User: The target is large ribosomal subunit protein bL28 from Zymomonas mobilis: MSRICELTGKGRQVGNNVSHANNRTKRTFLPNLQNVTLISDALGKGVTLRVSTHGLRSVEHVGGLDNWLLKTKNEKLSTRALKVKREVAKKLAAA

The starting nanobody is: EVQLLESGGGEVQPGGSLRLSCAASGFSVSDYYMSWYRQAPGKQREWVSTINDRGSIYYAESVKGRFTISRDNAKNTLYLQMSSLRAEDTAVYYCAAIDARRAGRYVFNEEDYDYWGQGTLVTVKP

The predicted pose of the binder on its target:
């Protein structure tokens, strides 16, 4: 089971909570991962990805999936996102 | 009261065609992003297609070139014309709506939709 943001490849974060029982119990603070459809105007389609709330806001802030992919270094992309980026770049170069 | 009523589902042979309808009441389809989702047995619901309030149309890769979304504002009805149907298209198809003022321009999140229909079953027989 993968709990990985499919834009950045980052997994869920685990935070520590203080426990009154003085034991190894830890609470997991999951990133808010949502299955969303991100629109690529260059490809003329929607791409459905599991994405953190932060990733969603970043995509919306820069004006869409294509813009976000093109601004993001390849090393910071998940495998799925990198594949989409390469398709977007190829489509735009052929225009 | 708002309602979305899907119809047009049924059994069809592979390569066949069906047209789904979603009659809306209680709001104007022209003010909403109108979408189709589908859910196959044992699978999560997946996005199929959207037509936004300005008429822009988007498809999932798996259906692009085979399915056509449209709407008739006078009848307040959303359509999905399905052709070249395959076994993997077997699912319950849902109509869904989100107010265009609340919709993300570039992001369609299932959790944000205001209204959902009850679904219509499409079965593509072997």
């Amino acid at each position: 089971m993968s709990r990985i943001c499919e834009l950045t490849g980052k997994g869920r974060q685990v935070g520590n909570n203080v426990s009154h029982a003085n034991n190894r119990t830890k609470r997991t603070f999951l990133p808010n991962l949502q299955n969303v459809t991100l629109i690529s105007d260059a490809l003329g389609k929607g791409v459905t990805l599991r994405v953190s709330t932060h990733g969603l806001r970043s995509v919306e802030h820069v004006g869409g999936l294509d813009n976000w992919l093109l601004k993001t270094k390849n090393e910071k992309l998940s495998t799925r996102a990198l594949k989409v980026k390469r398709e977007v770049a190829k489509k735009l170069a052929a225009a | 009261e708002v309602q979305l009523l899907e119809s047009g589902g049924g059994e069809v042979q592979p390569g066949g065609s069906l047209r789904l309808s979603c009659a809306a009441s209680g709001f104007s389809v022209s003010d909403y992003y109108m979408s189709w989702y589908r859910q196959a047995p044992g699978k999560q619901r997946e996005w199929v297609s959207t037509i936004n309030d300005r008429g822009s149309i988007y498809y999932a890769e798996s259906v692009k070139g085979r399915f056509t979304i449209s709407r008739d504002n006078a009848k307040n009805t959303l359509y999905l014309q399905m052709s070249s149907l395959r076994a993997e298209d077997t699912a319950v198809y849902y109509c869904a709506a989100i107010d265009a003022r609340r919709a993300g321009r570039y992001v369609f999140n299932e959790e944000d939709y205001d209204y959902w229909g009850q679904g219509t079953l499409v079965t593509v027989k072997p």

Where do they meet?

Model: The nanobody's CDR3, CDR2 and nearby framework cover target strands around Gln34–Ile39 and Gly44–Gly46, plus helical Leu56 and Glu60. All structures and binding effects here are predicted, not measured. Numbering is sequential along each chain, not an antibody scheme. Each variant edits the best nanobody so far, the template.

User: Binder Tyr58 touches target Ile39; Val107 touches target Val36, Leu38, Leu56 and Glu60; Phe108 touches target Thr37 and Ile39. Is Tyr58Phe + Val107Met + Phe108Gln likely to strengthen binding?

Model: No, it is predicted to weaken it. No reliable binding geometry emerges, so contacts cannot explain the loss.

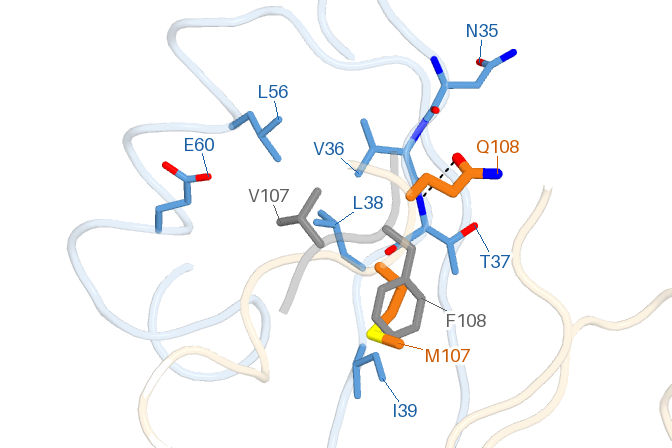
Val107Met and Phe108Gln near target Val36, Thr37 and Ile39, with old side chains gray, new ones orange and target residues blue. Each close-up shows one of several predicted models, with close polar atoms joined by dashes; only those that persist from model to model count as bonds in the text.

User: Binder Tyr58 rests against target Ile39, and Tyr59 pairs backbones with target Gly46. Would Tyr58Val + Tyr59His bind weaker than the template, or stronger?

Model: Weaker, by prediction. The nanobody's placement is uncertain, and neither edit can be singled out.

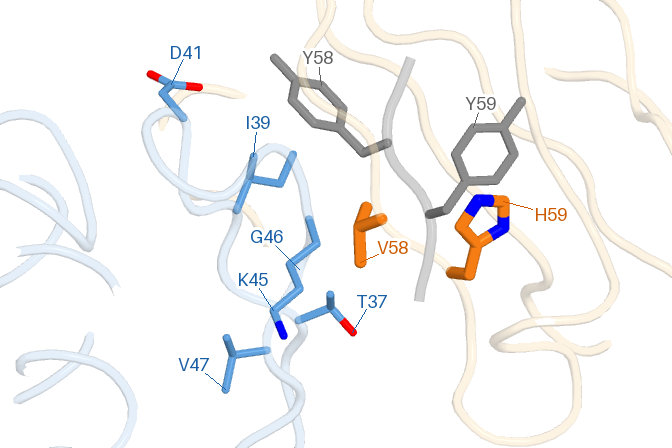
Tyr58Val and Tyr59His near target Ile39, Asp41 and Gly46.

User: Binder Phe108 lies over target Thr37 and Ile39, pairing backbones with Thr37. Is binding preserved with Phe108Leu?

Model: Preserved and greatly improved, the predictions say, making this the template. Leucine keeps those contacts, while binder Tyr58 gains a hydrogen bond to target Asp41 and contact with Gly44. The smaller hydrophobic side chain may let the nanobody settle better.

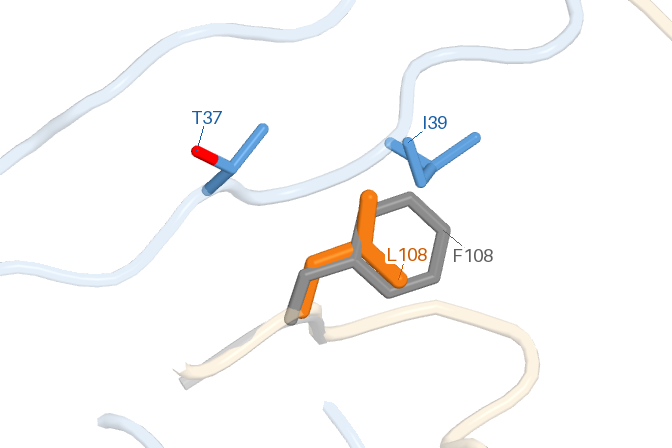
Phe108Leu beside target Thr37 and Ile39.

User: Binder Ile57 grazes target Gly44, Tyr58 bonds to target Asp41, and Tyr106 covers target Gly63 and Gly64. With Ile57His + Tyr58Glu + Tyr106Ser, is binding tightened or loosened?

Model: Greatly loosened, as modelled. The arrangement is unreliable, but losing two aromatic rings and putting an acid near Asp41 are plausible costs.

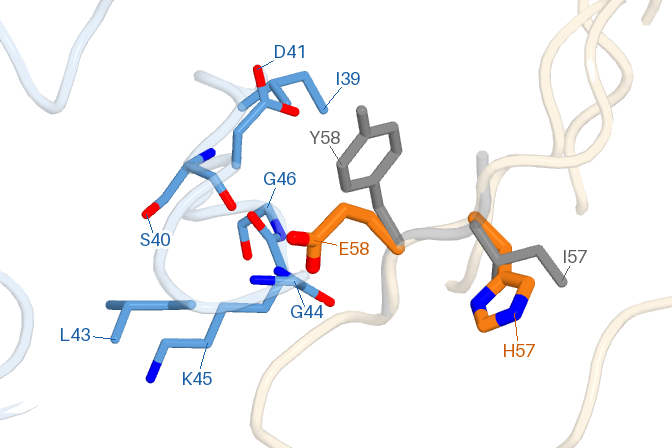
Tyr58Glu and Ile57His, laid onto the template's pose, near target Ile39, Asp41 and Gly44.

User: Binder Val107 now touches target Val36, Leu38 and Glu60. Is it correct that Val107Thr outperforms the template?

Model: No, it is predicted to underperform. Threonine hydrogen-bonds to Glu60 and reaches target Leu56, but binder Asn109 loses contact with Val36. The bond may not repay placing a hydroxyl in largely hydrophobic surroundings.

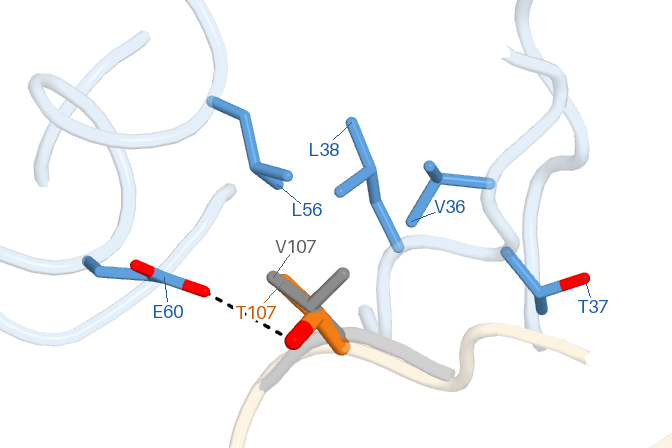
Val107Thr among target Val36, Leu38, Leu56 and Glu60.

User: Binder Val107 occupies that patch, while Asn109 hydrogen-bonds to target Gln34 and touches Val36. Describe the change in affinity from Val107Tyr + Asn109Arg.

Model: Predicted affinity rises, and both edits enter the template. Tyrosine keeps valine's partners, reaches target Leu56 and hydrogen-bonds to Glu60; arginine retains asparagine's contacts. Fuller coverage of the patch may help, though neither edit is isolated.

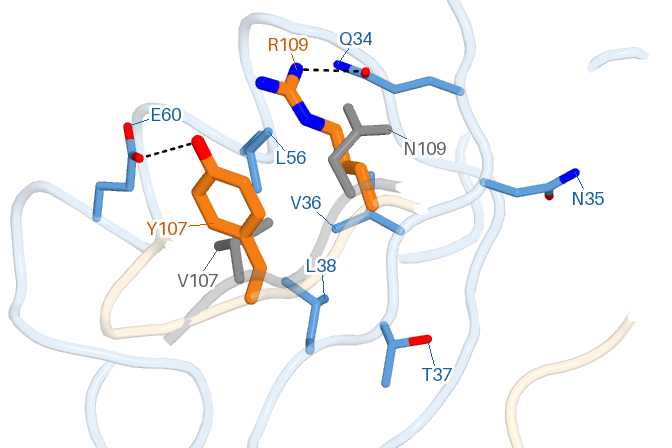
Val107Tyr and Asn109Arg near target Gln34, Val36, Leu56 and Glu60.

User: Binder Tyr59 pairs backbones with target Gly44 and Gly46, Tyr106 covers target Glu60, Gly63 and Gly64, and Arg109 bonds to target Gln34. Is Tyr59Gln + Tyr106Gln + Arg109Gln likely to strengthen binding?

Model: No, predicted binding weakens sharply. The three positions lose their links to Gly44, Glu60 and Gln34, respectively, and these losses probably add up.

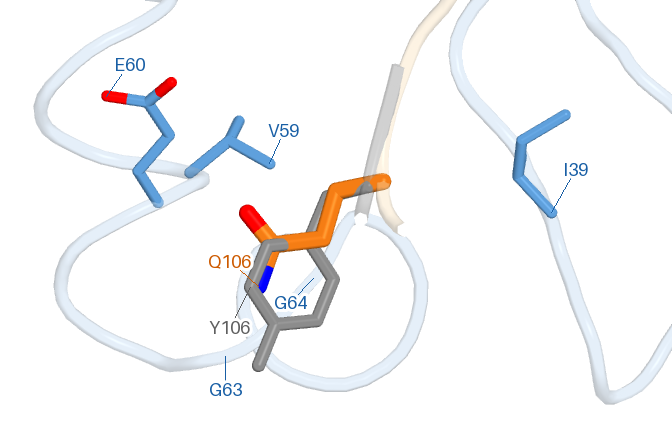
Tyr106Gln near target Ile39, Glu60, Gly63 and Gly64.

User: Given those same contacts for binder Tyr59 and Arg109, would Tyr59Val + Arg109Phe bind weaker or stronger?

Model: Much weaker, as computed. Phenylalanine touches target Gln34, Val36 and Leu56 but cannot supply arginine's hydrogen bond, and valine lacks the backbone bond to target Gly44. Extra hydrophobic contact apparently fails to compensate.

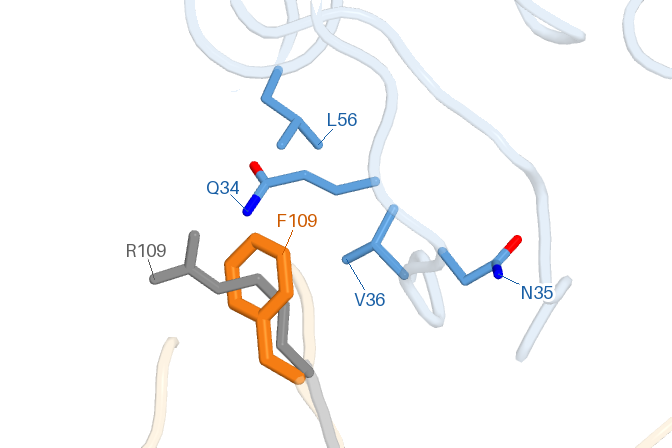
Arg109Phe beside target Gln34, Val36 and Leu56.

User: Binder Tyr59 pairs with target Gly44 and Gly46, and Leu108 with target Thr37, all through backbones. Is binding preserved with Tyr59Leu + Leu108Tyr?

Model: No, it is predicted to drop steeply. The Gly44 bond disappears, although the new tyrosine lies against target Thr37 and Ile39. Leucine's earlier advantage over phenylalanine suggests a ring fits poorly at 108, but either edit could be responsible.

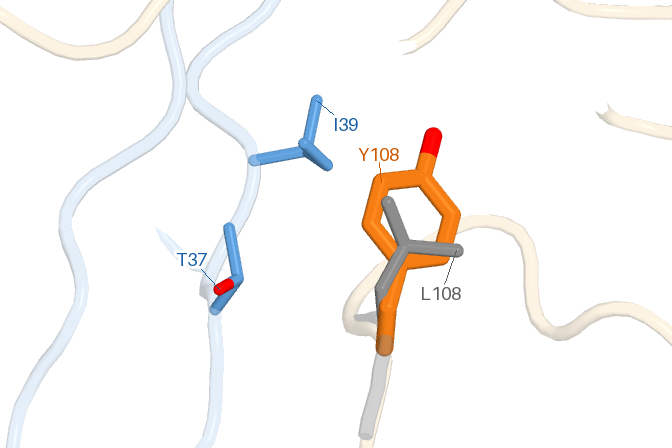
Leu108Tyr beside target Thr37 and Ile39.

User: Binder Arg109 bonds to target Gln34 and leans on Val36. With Arg109Ser, is binding tightened or loosened?

Model: Loosened, by the look of the prediction. Serine only brushes target Asn35 and Val36, and seems too short to reach Gln34.

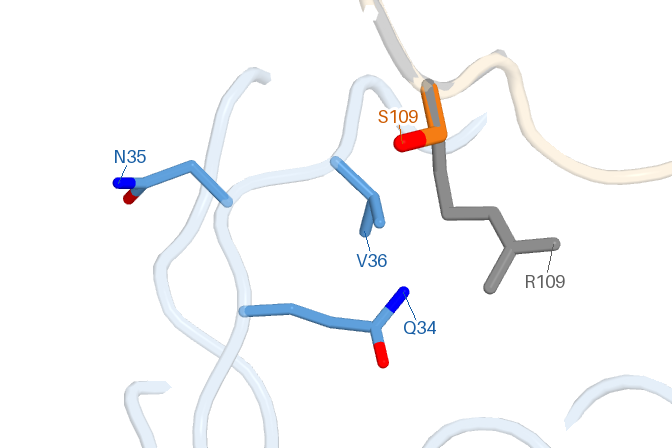
Arg109Ser near target Gln34, Asn35 and Val36.

User: Binder Tyr106 covers target Gly63 and Gly64, while Tyr107 spans the hydrophobic patch and bonds to target Glu60. Is it correct that Tyr106Asp + Tyr107Val outperforms the template?

Model: No, it is expected to underperform badly. Aspartate leaves the glycines and sits near target Asp41, while valine loses target Val36 and the Glu60 bond. Repulsion and reduced packing probably outweigh a new salt bridge from binder Arg109 to Glu60.

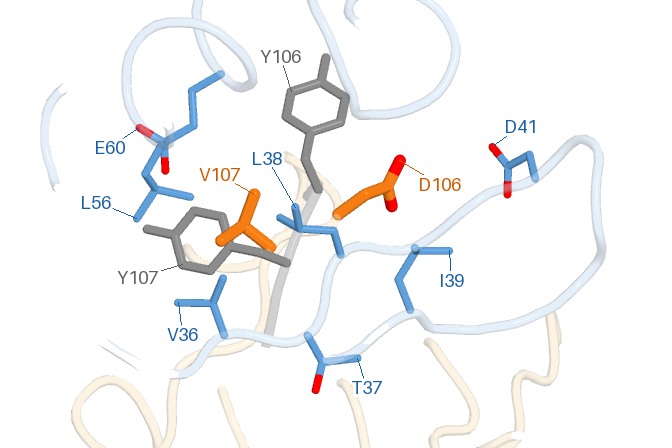
Tyr106Asp and Tyr107Val near target Leu38, Ile39, Asp41 and Glu60.

User: Binder Ile57 skims target Gly44, while Tyr107 and Arg109 hydrogen-bond to target Glu60 and Gln34, respectively. Describe the change from Ile57Asp + Tyr107Phe + Arg109Lys.

Model: Predicted affinity falls sharply. Phenylalanine and lysine preserve packing but neither hydrogen bond, aspartate stays marginal, and binder Tyr59 loses its Gly44 bond. The missing bonds may matter collectively.

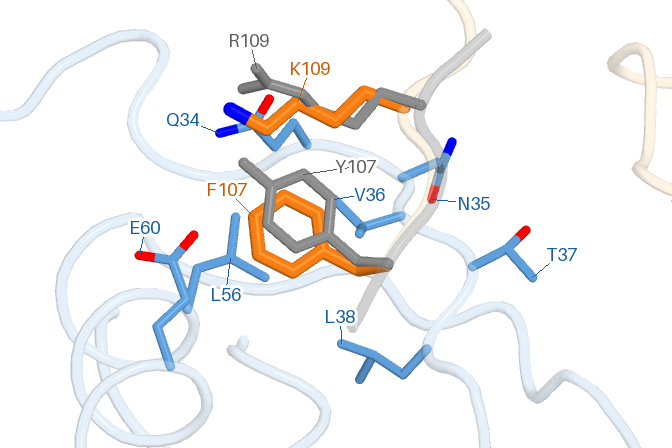
Tyr107Phe and Arg109Lys near target Gln34, Val36 and Glu60.

User: Binder Ser28 and Asn52 have no consistent target contact, and Ile57 hardly reaches target Gly44. Is Ser28Thr + Asn52Thr + Ile57Thr likely to strengthen binding?

Model: No, it is predicted to be about neutral, so the template stays. The threonines remain just as peripheral, which probably explains it.

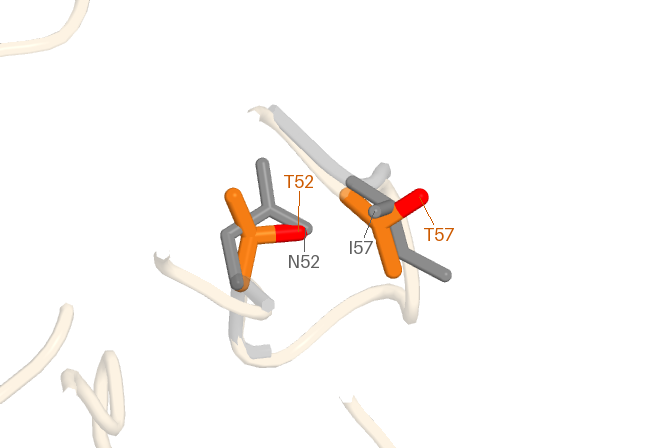
Ile57Thr and Asn52Thr, with no target residue close enough to draw.

User: Binder Gly104 and Arg105 also lack steady contacts, and Ile57 still grazes target Gly44. Would Ile57Thr + Gly104Asn + Arg105Pro bind weaker or stronger?

Model: Stronger, by prediction, and all three join the template. Asparagine hydrogen-bonds to target Glu60 as binder Tyr107 gives up that bond. Proline brushes target Ile39, and threonine remains marginal. The new bond or a stiffer loop could contribute, but their effects are not separated.

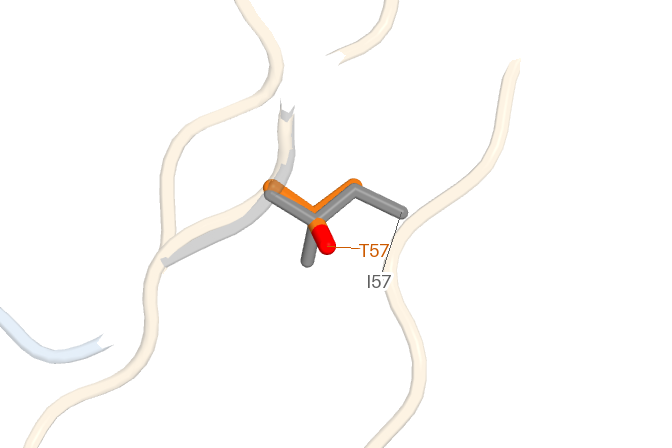
Ile57Thr, with no target residue near enough to show.

User: Binder Pro105 brushes target Ile39, Leu108 rests against it, and Tyr107 covers the hydrophobic patch. Is binding preserved with Pro105Asp + Tyr107His + Leu108Phe?

Model: No, modelled binding is greatly reduced. Local contacts persist and histidine bonds to target Glu60, but binder Tyr58 loses target Asp41 and Gly44. That reverses the gains accompanying Phe108Leu, suggesting that phenylalanine shifts the fit, though the other edits may contribute.

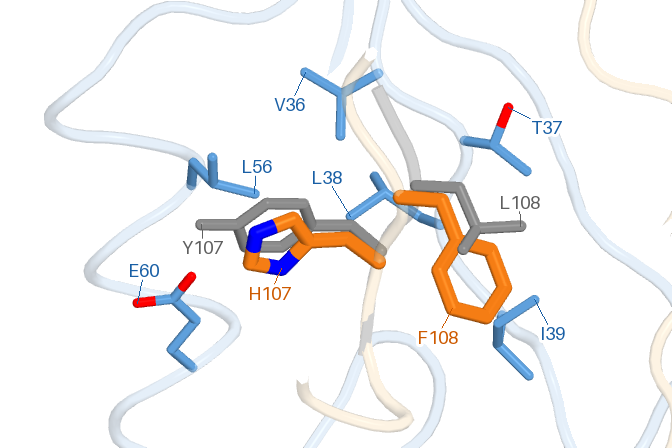
Tyr107His and Leu108Phe near target Thr37, Ile39, Leu56 and Glu60.

User: Binder Tyr59 pairs with target Gly44 and Gly46, and Tyr107 touches target Val36, Leu38, Leu56 and Glu60. Is it correct that Tyr59Thr + Tyr107Asp outperforms the template?

Model: No, its predicted binding is far poorer. Threonine keeps both backbone bonds, but aspartate brings negative charge beside Glu60, and binder Arg109 loses its bond to target Gln34. An acid probably suits this hydrophobic, acid-edged patch poorly.

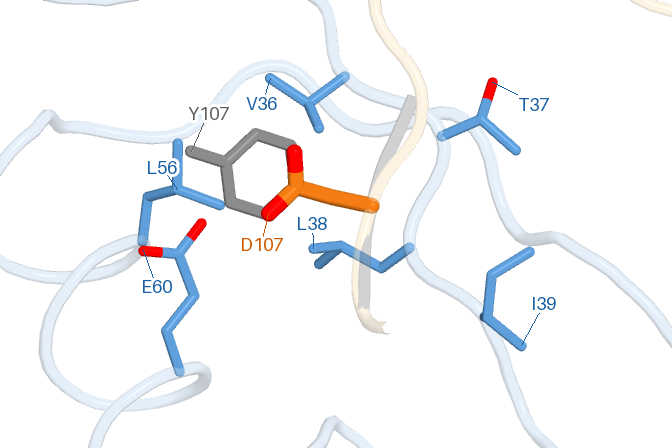
Tyr107Asp among target Val36, Leu38, Leu56 and Glu60.

User: Binder Leu108 pairs backbones with target Thr37 and touches Ile39. With Leu108Ser, is binding tightened or loosened?

Model: Loosened, as modelled. Serine keeps the backbone bond but loses Ile39, suggesting that this position needs some hydrophobic bulk.

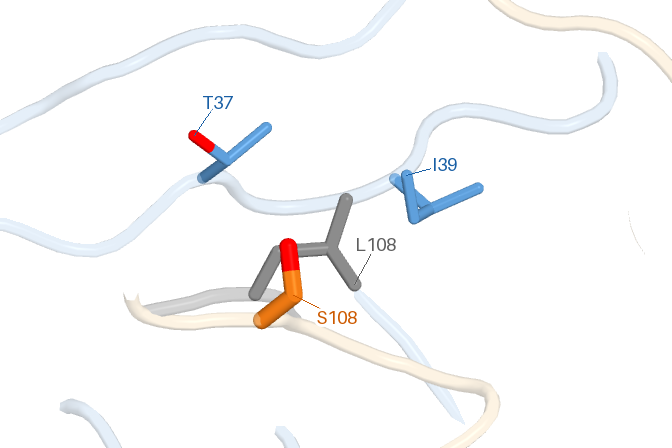
Leu108Ser beside target Thr37 and Ile39.

User: Which variant ranks highest overall?

Model: The one carrying Ile57Thr + Gly104Asn + Arg105Pro + Val107Tyr + Phe108Leu + Asn109Arg, predicted to bind far better than the start: EVQLLESGGGEVQPGGSLRLSCAASGFSVSDYYMSWYRQAPGKQREWVSTINDRGSTYYAESVKGRFTISRDNAKNTLYLQMSSLRAEDTAVYYCAAIDARRANPYYLREEDYDYWGQGTLVTVKP

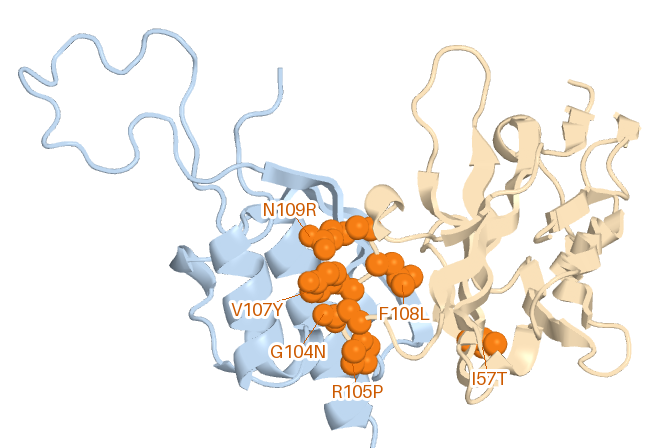
The final complex, with the target pale blue, the binder pale orange and side chains differing from the start as orange spheres.

User: What does this target want from a binder?

Model: The predictions favor backbone pairing, from binder 106 and 108 to target Ile39 and Thr37, and from binder 59 to target Gly44 and Gly46, supported by well-fitted side chains.

In CDR3, the clearest preference is leucine at 108, over both phenylalanine and serine. Position 109 favors a side chain that hydrogen-bonds to target Gln34, as arginine does. Combined edits support tyrosine at 106 over target Gly63 and Gly64, tyrosine at 107 across target Val36, Leu38 and Leu56, and asparagine at 104 bonding to target Glu60, followed by proline.

In CDR2, the predictions favor keeping Tyr58, which meets target Ile39 and Asp41, and Tyr59, though neither is edited alone. Framework Trp47 adds packing against target Thr37 and Gly46, and binder Glu61 forms a salt bridge with target Lys45.

They disfavor acids near target Asp41 or Glu60, aromatic rings at binder 108, and small polar side chains at 107 through 109.